The binder covers an exposed edge of a beta sheet, together with the loops and helices beside it, on a DUF600 family protein from Gammaproteobacteria. Much of this surface is acidic, with aromatic and aliphatic side chains set among the charges. The binder is a minibinder of 63 residues. Every structure and every effect on binding described here is computed, and none is measured.

Target sequence: MENSVENLYLTIAQSIVNSIDDDWSISIIRAELTEGSIEFQSEYIPTLSPEQPKYFDVPFEIFEAFEELHAVTSGTDNNWNRATFSLEPSGSFNIDFEWDQALADEIESLNNE

Starting binder sequence: MIIIYEVDGNKIRIILGSFKDHPRVQIYSKKNGMVYNFERIEDDKDGKYKVKLLKSYPIPKKQ

The two are predicted to dock like this:
Amino acid sequence: MENSVENLYLTIAQSIVNSIDDDWSISIIRAELTEGSIEFQSEYIPTLSPEQPKYFDVPFEIFEAFEELHAVTSGTDNNWNRATFSLEPSGSFNIDFEWDQALADEIESLNNE
Amino acid sequence: MIIIYEVDGNKIRIILGSFKDHPRVQIYSKKNGMVYNFERIEDDKDGKYKVKLLKSYPIPKKQ
Repeated sequence: MENSVENLYLTIAQSIVNSIDDDWSISIIRAELTEGSIEFQSEYIPTLSPEQPKYFDVPFEIFEAFEELHAVTSGTDNNWNRATFSLEPSGSFNIDFEWDQALADEIESLNNE
Repeated sequence: MIIIYEVDGNKIRIILGSFKDHPRVQIYSKKNGMVYNFERIEDDKDGKYKVKLLKSYPIPKKQ
């Protein structure tokens, strides 16, 4: 079980590397979960033009990985609806999870319309 | 902030969270079976952000 989360992180990292056809110093994927959907913002910083962030499309493999990550990491008291995954070309990565209650409340309000 | 965008009679909820820093948004919607690519466009008069649909396609199926 513990290794499945690490494998998901490695899958995301490898897929980012495969998705960027450029030299980059850092890449970031932000994921925001709603009922039945994941919203992504994904960018990287080119090595040669660091003041000009560029964007890449999130492939299906990354979407699947984030779905599974949420399924295996969420519980009654430790859920999340935002994640930020950052990666350096060395393979060093960081992921932060957040529960945004205002976002959750807005979704619930829309569902009751 | 969530806005609602309508594509071919289907409603898409778009989260404009940190929209200052994220001009491109990609949504995988299992409900609609679709992937949507949006560009966030600043409103030049009202200070509100709008979105433009760049493309959409079905979520790939696994074999």

In the starting model, the binder's third strand extends the target's sheet, its Gln26 and Tyr28 pairing backbone to backbone with the target's Phe40 and Ile38. On one side, the Tyr28 ring lies against the target's Phe60 and Phe63. On the other, the binder's Ile2 and Arg13 reach a target helix bearing Leu110. Each variant is built on and compared with the template, the best design so far, which at first is this starting binder.

The variant I2Y+Y28V has reduced predicted binding. The binder's Ile2 nestles against the target's Leu103, Glu106, Ile107 and Leu110, whereas tyrosine reaches only Leu110 and loses the backbone hydrogen bond to Glu106. Valine at position 28 keeps the strand pairing and touches the target's Phe40 and Phe63, but is too short for Val58 and Phe60. Both sites lose packing, so either could be responsible.

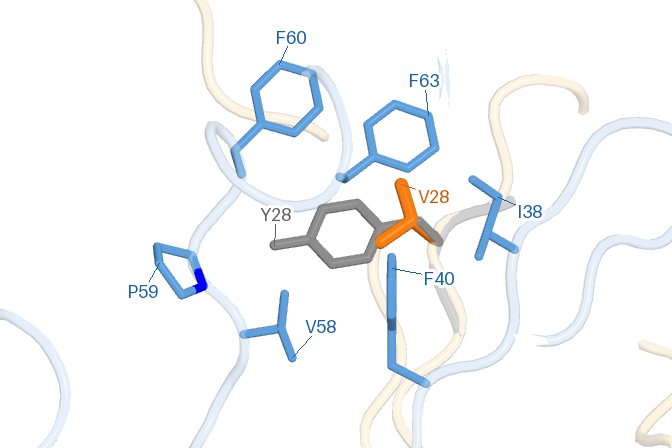
Y28V beside the target's Phe40, Val58, Phe60 and Phe63, with the old side chain in gray, the new one in orange and target residues in blue. These views use one predicted model apiece and draw its polar contacts as dashes; the text counts only contacts that most of the models share.

With Y28Q+P60A, predicted binding is essentially unchanged. Glutamine still lies against the target's Phe40 and Phe63 and, like the tyrosine hydroxyl, hydrogen bonds to the backbone of Val58. Alanine only grazes the target's Phe60, on which the binder's Pro60 rests. An aromatic ring at position 28 thus appears dispensable, and the template stays.

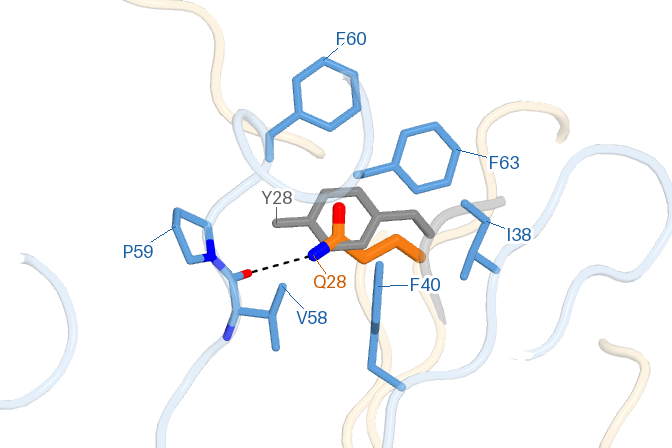
Y28Q among the target's Phe40, Val58, Phe60 and Phe63.

I15S+Q26M also leaves predicted binding about where it was. Serine gives up isoleucine's packing on the target's Glu32, Thr34, Glu39 and Leu103, but hydrogen bonds to Glu32. Methionine cannot make glutamine's hydrogen bond to the target's Val58 backbone and instead lies along Asp57 and Val58. The strand pairing, a main-chain interaction, survives, and gains and losses may simply balance.

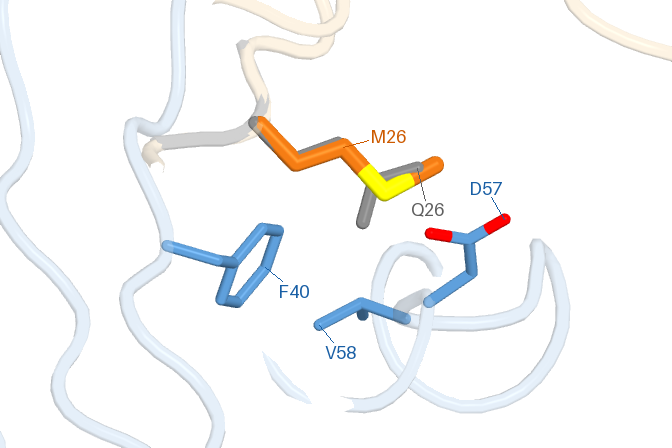
Q26M next to the target's Phe40, Asp57 and Val58.

Y28D+K30M sharply reduces predicted binding. No reliable bound arrangement emerges, so the new contacts cannot be read. Aspartate would put a negative charge among the target's phenylalanines, where shedding water is costly, and methionine cannot form the salt bridge from the binder's Lys30 to the target's Glu67. The misplaced charge is a plausible cause, though it is not tested alone.

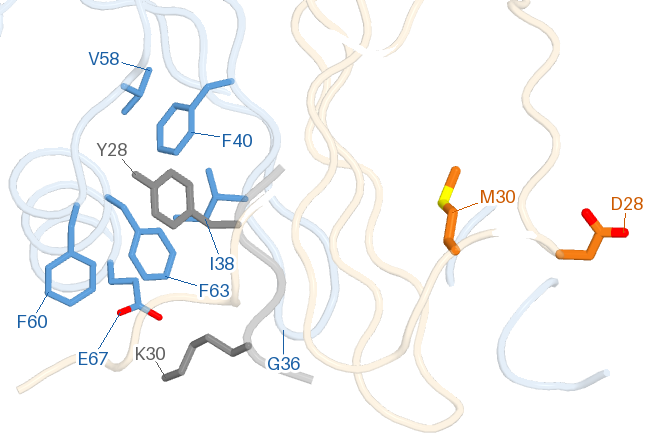
Y28D+K30M laid onto the template's pose, near the target's Phe40, Phe60, Phe63 and Glu67.

For M1Y+H22E, predicted binding shows no real change. The binder's first residue only brushes the target's Glu106 in either form. Glutamate at position 22 stays against the target's Gln41 but loses histidine's hydrogen bond to Arg30, while the binder's Ser18 and Phe19 pick up contacts nearby that may compensate.

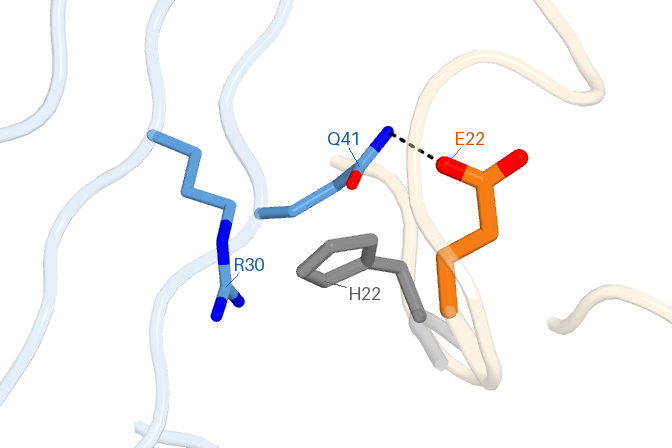
H22E with the target's Arg30 and Gln41.

Predicted binding likewise holds steady with P23Y+Y28M. Tyrosine at position 23 finds no lasting partner, and proline's contact with the target's Tyr55 disappears. Methionine at position 28 keeps the strand pairing and settles against the target's Ile38 and Phe63. Like glutamine, it is long, flexible and uncharged, which may be enough to stand in for tyrosine.

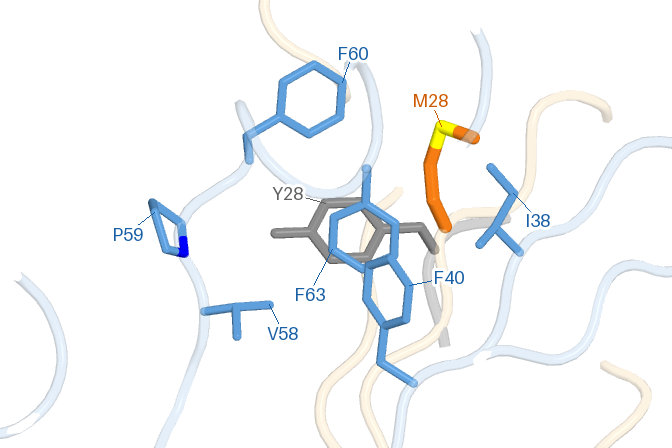
Y28M amid the target's Ile38, Phe40, Phe60 and Phe63.

The pair I15D+K30N improves predicted binding. Aspartate at position 15 keeps the backbone hydrogen bond to the target's Glu39 and adds a salt bridge with Arg82, which may outweigh its closeness to the like-charged Glu32. Even an acidic surface can offer a basic partner. Asparagine at position 30 trades lysine's salt bridge with the target's Glu67 for a hydrogen bond, and the binder's Asn37 gains a hydrogen bond to the target's Asp57. This variant becomes the template.

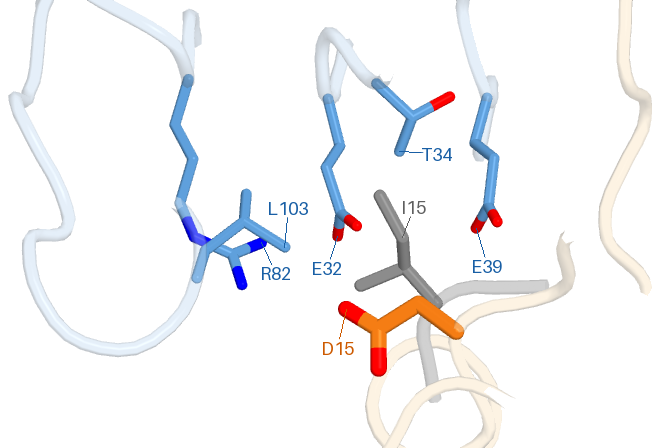
I15D with the target's Glu32, Glu39 and Arg82.

Combining R13V+D15K+H22R+N37R reduces predicted binding. The binder shifts on the target, and valine loses Arg13's contacts with the target's Leu110 and Asn111. Lysine at position 15 abandons the target's Arg82 for Glu35, while arginine at position 22 sits close to another positive charge, the target's Arg30. Arginine at position 37 does form a salt bridge with the target's Asp57. Extra positive charge seems no general answer to this acidic surface, though no single replacement can be blamed.

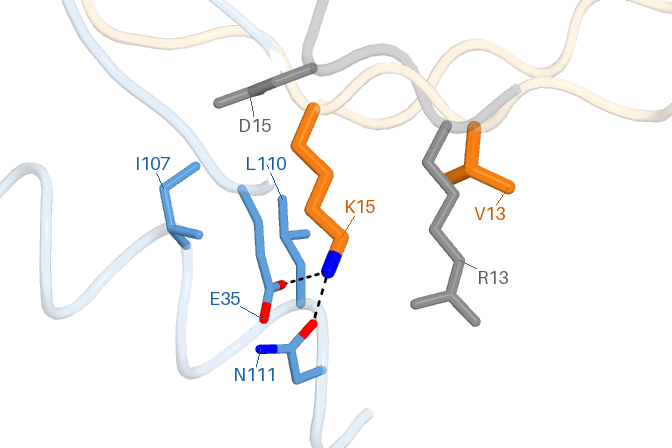
D15K and R13V near the target's Glu35, Ile107, Leu110 and Asn111, with the old binder laid onto the new pose.

With V25N+Y28W, predicted binding is greatly reduced. Asparagine hydrogen bonds to the target's Glu39 and Gln41, and tryptophan lies against Phe40, Pro59, Phe60 and Phe63, so the local contacts hardly explain so large a drop. Farther away, the binder's Ile2 loses the target's Glu106, and its Arg13 loses Leu110. The bulkier ring may alter how the binder sits, or asparagine, a poorer strand former than valine, may unsettle the paired strand.

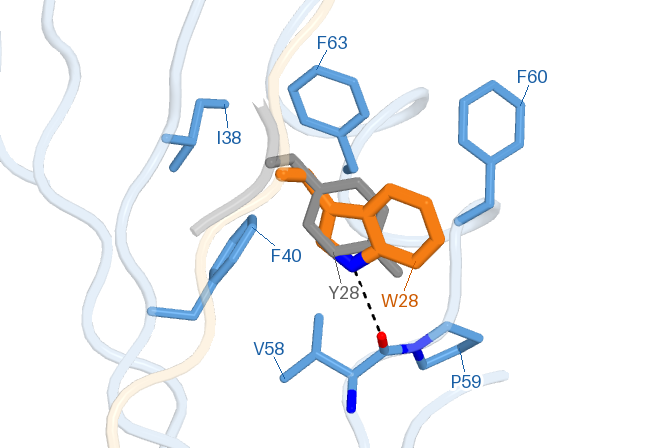
Y28W against the target's Phe40, Pro59, Phe60 and Phe63.

Predicted binding is improved by H22S+P60K. Serine keeps histidine's contact with the target's Gln41 but drops its hydrogen bonds to Arg30 and Glu43, and lysine touches the target's Phe60 less than proline does. These contacts do not account for the gain. Both positions lie in binder loops, so a change in loop shape is one possibility. The two replacements enter the template.

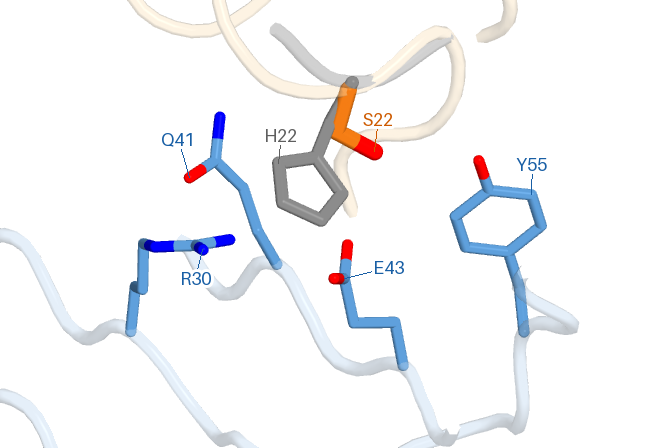
H22S near the target's Arg30, Gln41, Glu43 and Tyr55.

I2H+I27E brings a reduction in predicted binding. Histidine at position 2 touches the target's Glu106 but loses both the backbone hydrogen bond to it and the contact with Leu110. Glutamate at position 27 puts a negative charge beside the target's Glu39, where isoleucine lies without repulsion. The binder's Arg13 also turns from the target's Asn111 to Glu32 and Glu106, and its new salt bridges apparently do not cover the losses.

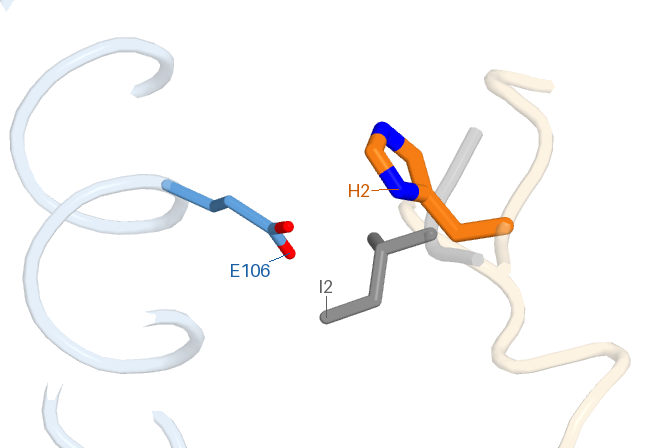
I2H at the target's Glu106, with the old binder laid onto the new pose.

G17D+S18M+F19L+D21E, all in the binder's helix, improves predicted binding. Ser18 hydrogen bonds to the target's Glu32 and Glu39, whereas methionine spreads across Arg30, Glu32, Glu39 and Gln41. Long polar side chains have hydrocarbon stems, and these can make a bed for a nonpolar residue. The binder's Glu21 now reaches the target's Arg30, and its Ser22 and Arg24 gain backbone hydrogen bonds to the target's Gln41. Positions 17 and 19 make little or no contact, but might steady the helix. The credit belongs to the group, and all four are carried forward.

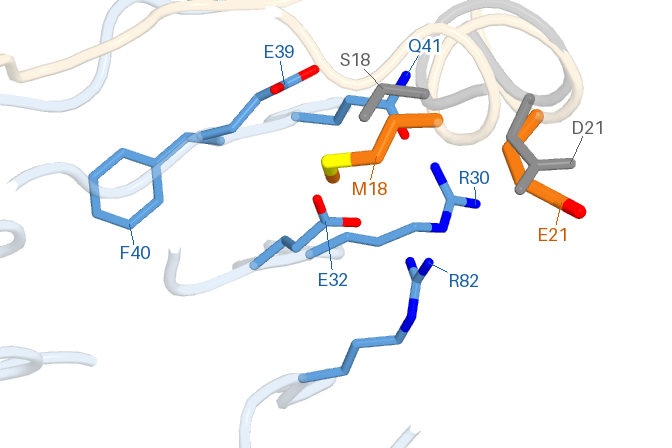
S18M and D21E facing the target's Arg30, Glu32, Glu39 and Gln41.

N30K+K61E makes no appreciable difference to predicted binding. The returning lysine restores the salt bridge with the target's Glu67 and the packing on Phe63, while position 61 goes from grazing the target's Phe60 to having no stable contact. If lysine and asparagine are about equivalent at position 30, the earlier gain from I15D+K30N more likely comes from the aspartate.

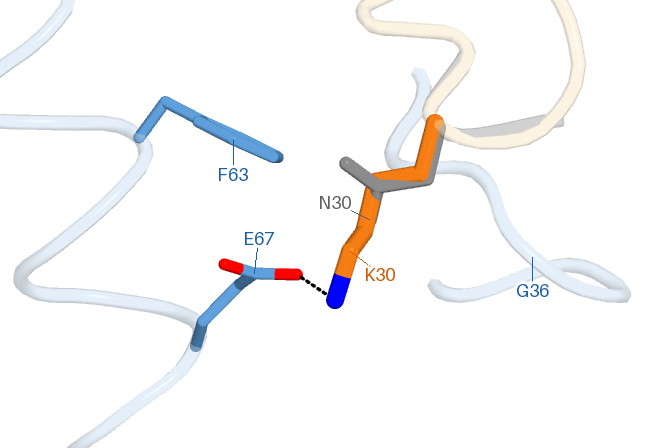
N30K with the target's Gly36, Phe63 and Glu67.

With I3K+N30K, predicted binding is again about the same. Neither isoleucine nor lysine at position 3 engages the target consistently, and the binder's Lys30 once more pairs with the target's Glu67. That salt bridge may be worth little more than asparagine's hydrogen bond, since water competes well for charged groups.

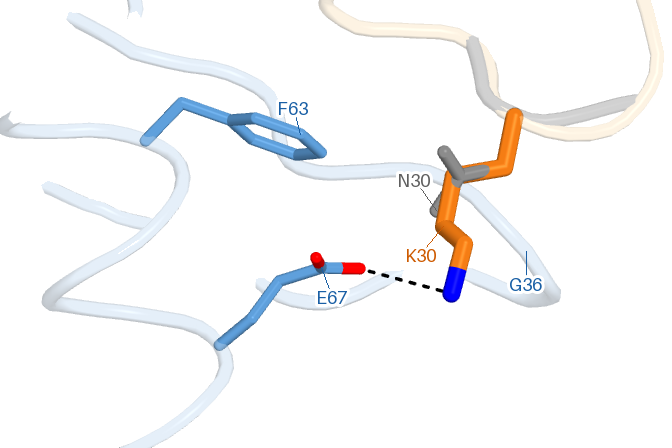
N30K alongside the target's Gly36, Phe63 and Glu67.

The variant I2H+E21D+V25M+Q26K shows reduced predicted binding. Histidine contacts the target's Glu106 and Leu110 but not Leu103, and the shorter aspartate no longer reaches Arg30. Methionine at position 25 loses valine's close fit against the target's Glu39 and Gln41. Lysine at position 26 keeps the strand pairing and adds a salt bridge with the target's Asp57, while the binder's Arg13 again leaves the target's Asn111 for nearby glutamates. Here too, lost packing seems to outweigh new charge pairs.

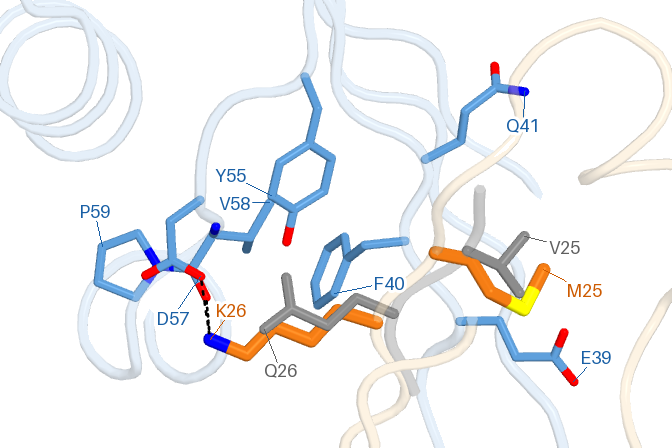
Q26K and V25M beside the target's Glu39, Phe40, Gln41, Asp57 and Val58.

N30K+N32Y leaves predicted binding effectively unchanged. The binder's position 32 has no persistent contact as asparagine or tyrosine, and lysine makes its familiar salt bridge with the target's Glu67. The same result with different accompanying replacements suggests that position 30 accepts either side chain. The template keeps Asn30.

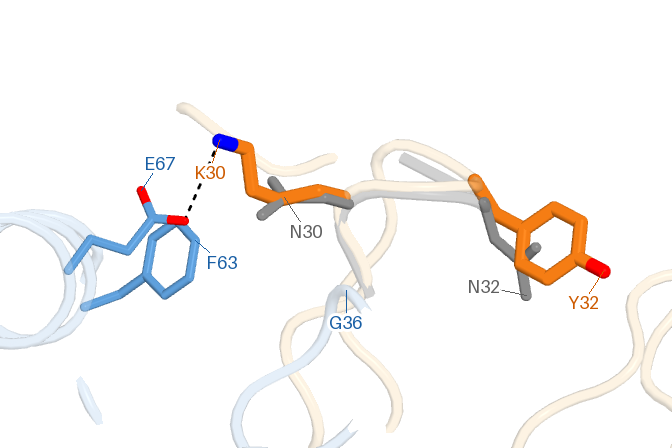
N30K+N32Y, with the target's Gly36, Phe63 and Glu67.

Predicted binding is strongly reduced by M1R+I2E+M18K+V25R. The binder moves, and its first two residues make no sustained contact with the target. Glutamate is a poor chemical match for the site Ile2 occupies, between the target's leucines and beside Glu106. Lysine at position 18 leaves methionine's bed and only skims the target's Glu51. Arginine at position 25 forms a salt bridge with the target's Glu39, but giving up the nonpolar contacts at positions 2 and 18 probably costs much more.

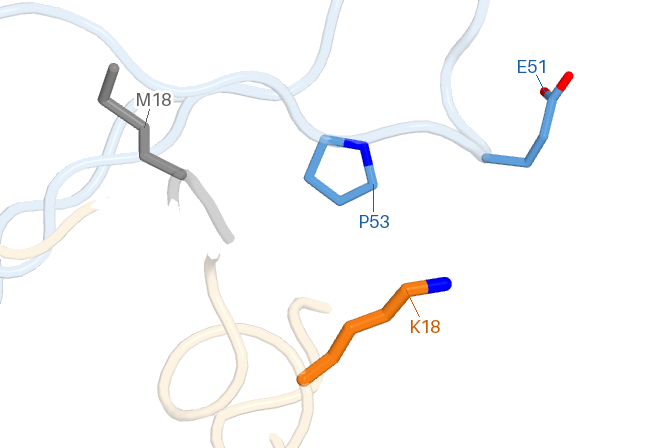
M18K near the target's Glu51 and Pro53, with the old binder laid onto the new pose.

S29L+I59L reduces predicted binding. Position 29 scarcely meets the target's Gly36 and Ser37 as either residue, and leucine at position 59 adds the target's Phe63 to the existing contact with Phe60. The losses appear at the binder's Tyr28, which parts from the target's Phe40 and Val58. One of the leucines may crowd it out of place, a reminder to inspect the neighbors of a replacement too.

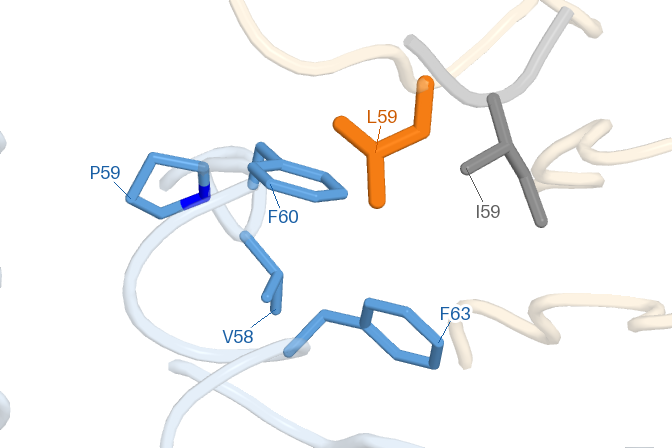
I59L near the target's Val58, Pro59, Phe60 and Phe63.

The best design is the template carrying I15D+G17D+S18M+F19L+D21E+S22 from H22S, together with K30N+P60K. Its predicted binding is greatly improved over the start, and its interface is modelled with confidence.

Final binder sequence: MIIIYEVDGNKIRIDLDMLKESPRVQIYSNKNGMVYNFERIEDDKDGKYKVKLLKSYPIKKKQ

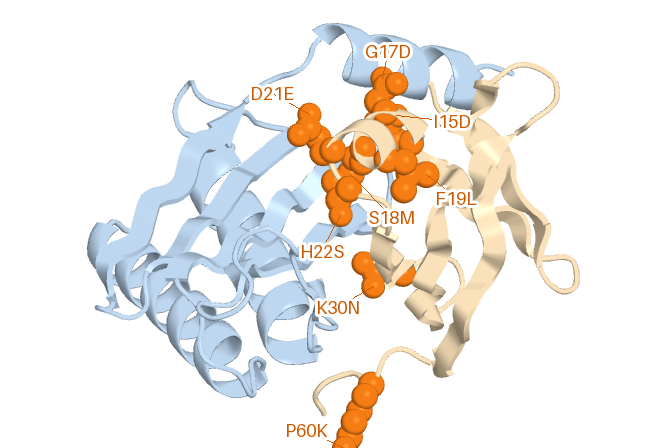
The final complex, with the target in pale blue, the binder in pale orange and the side chains that differ from the start as orange spheres.

The predictions favor a binder whose strand pairs with the target's Gly36, Ile38 and Phe40 through positions 30, 28 and 26. Position 28 suits an uncharged side chain long enough to lie against the target's Phe63: tyrosine is retained, glutamine and methionine are tolerated, and variants with valine, aspartate or tryptophan fare worse. Position 26 accepts glutamine or methionine, and position 30 asparagine or lysine.

Around that strand, the models favor branched nonpolar residues at binder positions 2, 25 and 27, with Ile2 against the target's Leu103 and Leu110, and Val25 and Ile27 against its Glu39. Every variant that replaces one of these loses predicted binding, although always in company with other changes. The best design also keeps Arg13 at the target's Leu110 and Asn111, points Asp15 at its Arg82, and lays Met18 across the stems of its Arg30, Glu32, Glu39 and Gln41, with Glu21 and a small Ser22 close by.

The predictions argue against putting charge among the target's phenylalanines, an acid at binder position 27 beside the target's Glu39, or a base at position 22 beside its Arg30. They also discourage displacing the binder's Tyr28, and trading close packing for salt bridges merely because the target is acidic.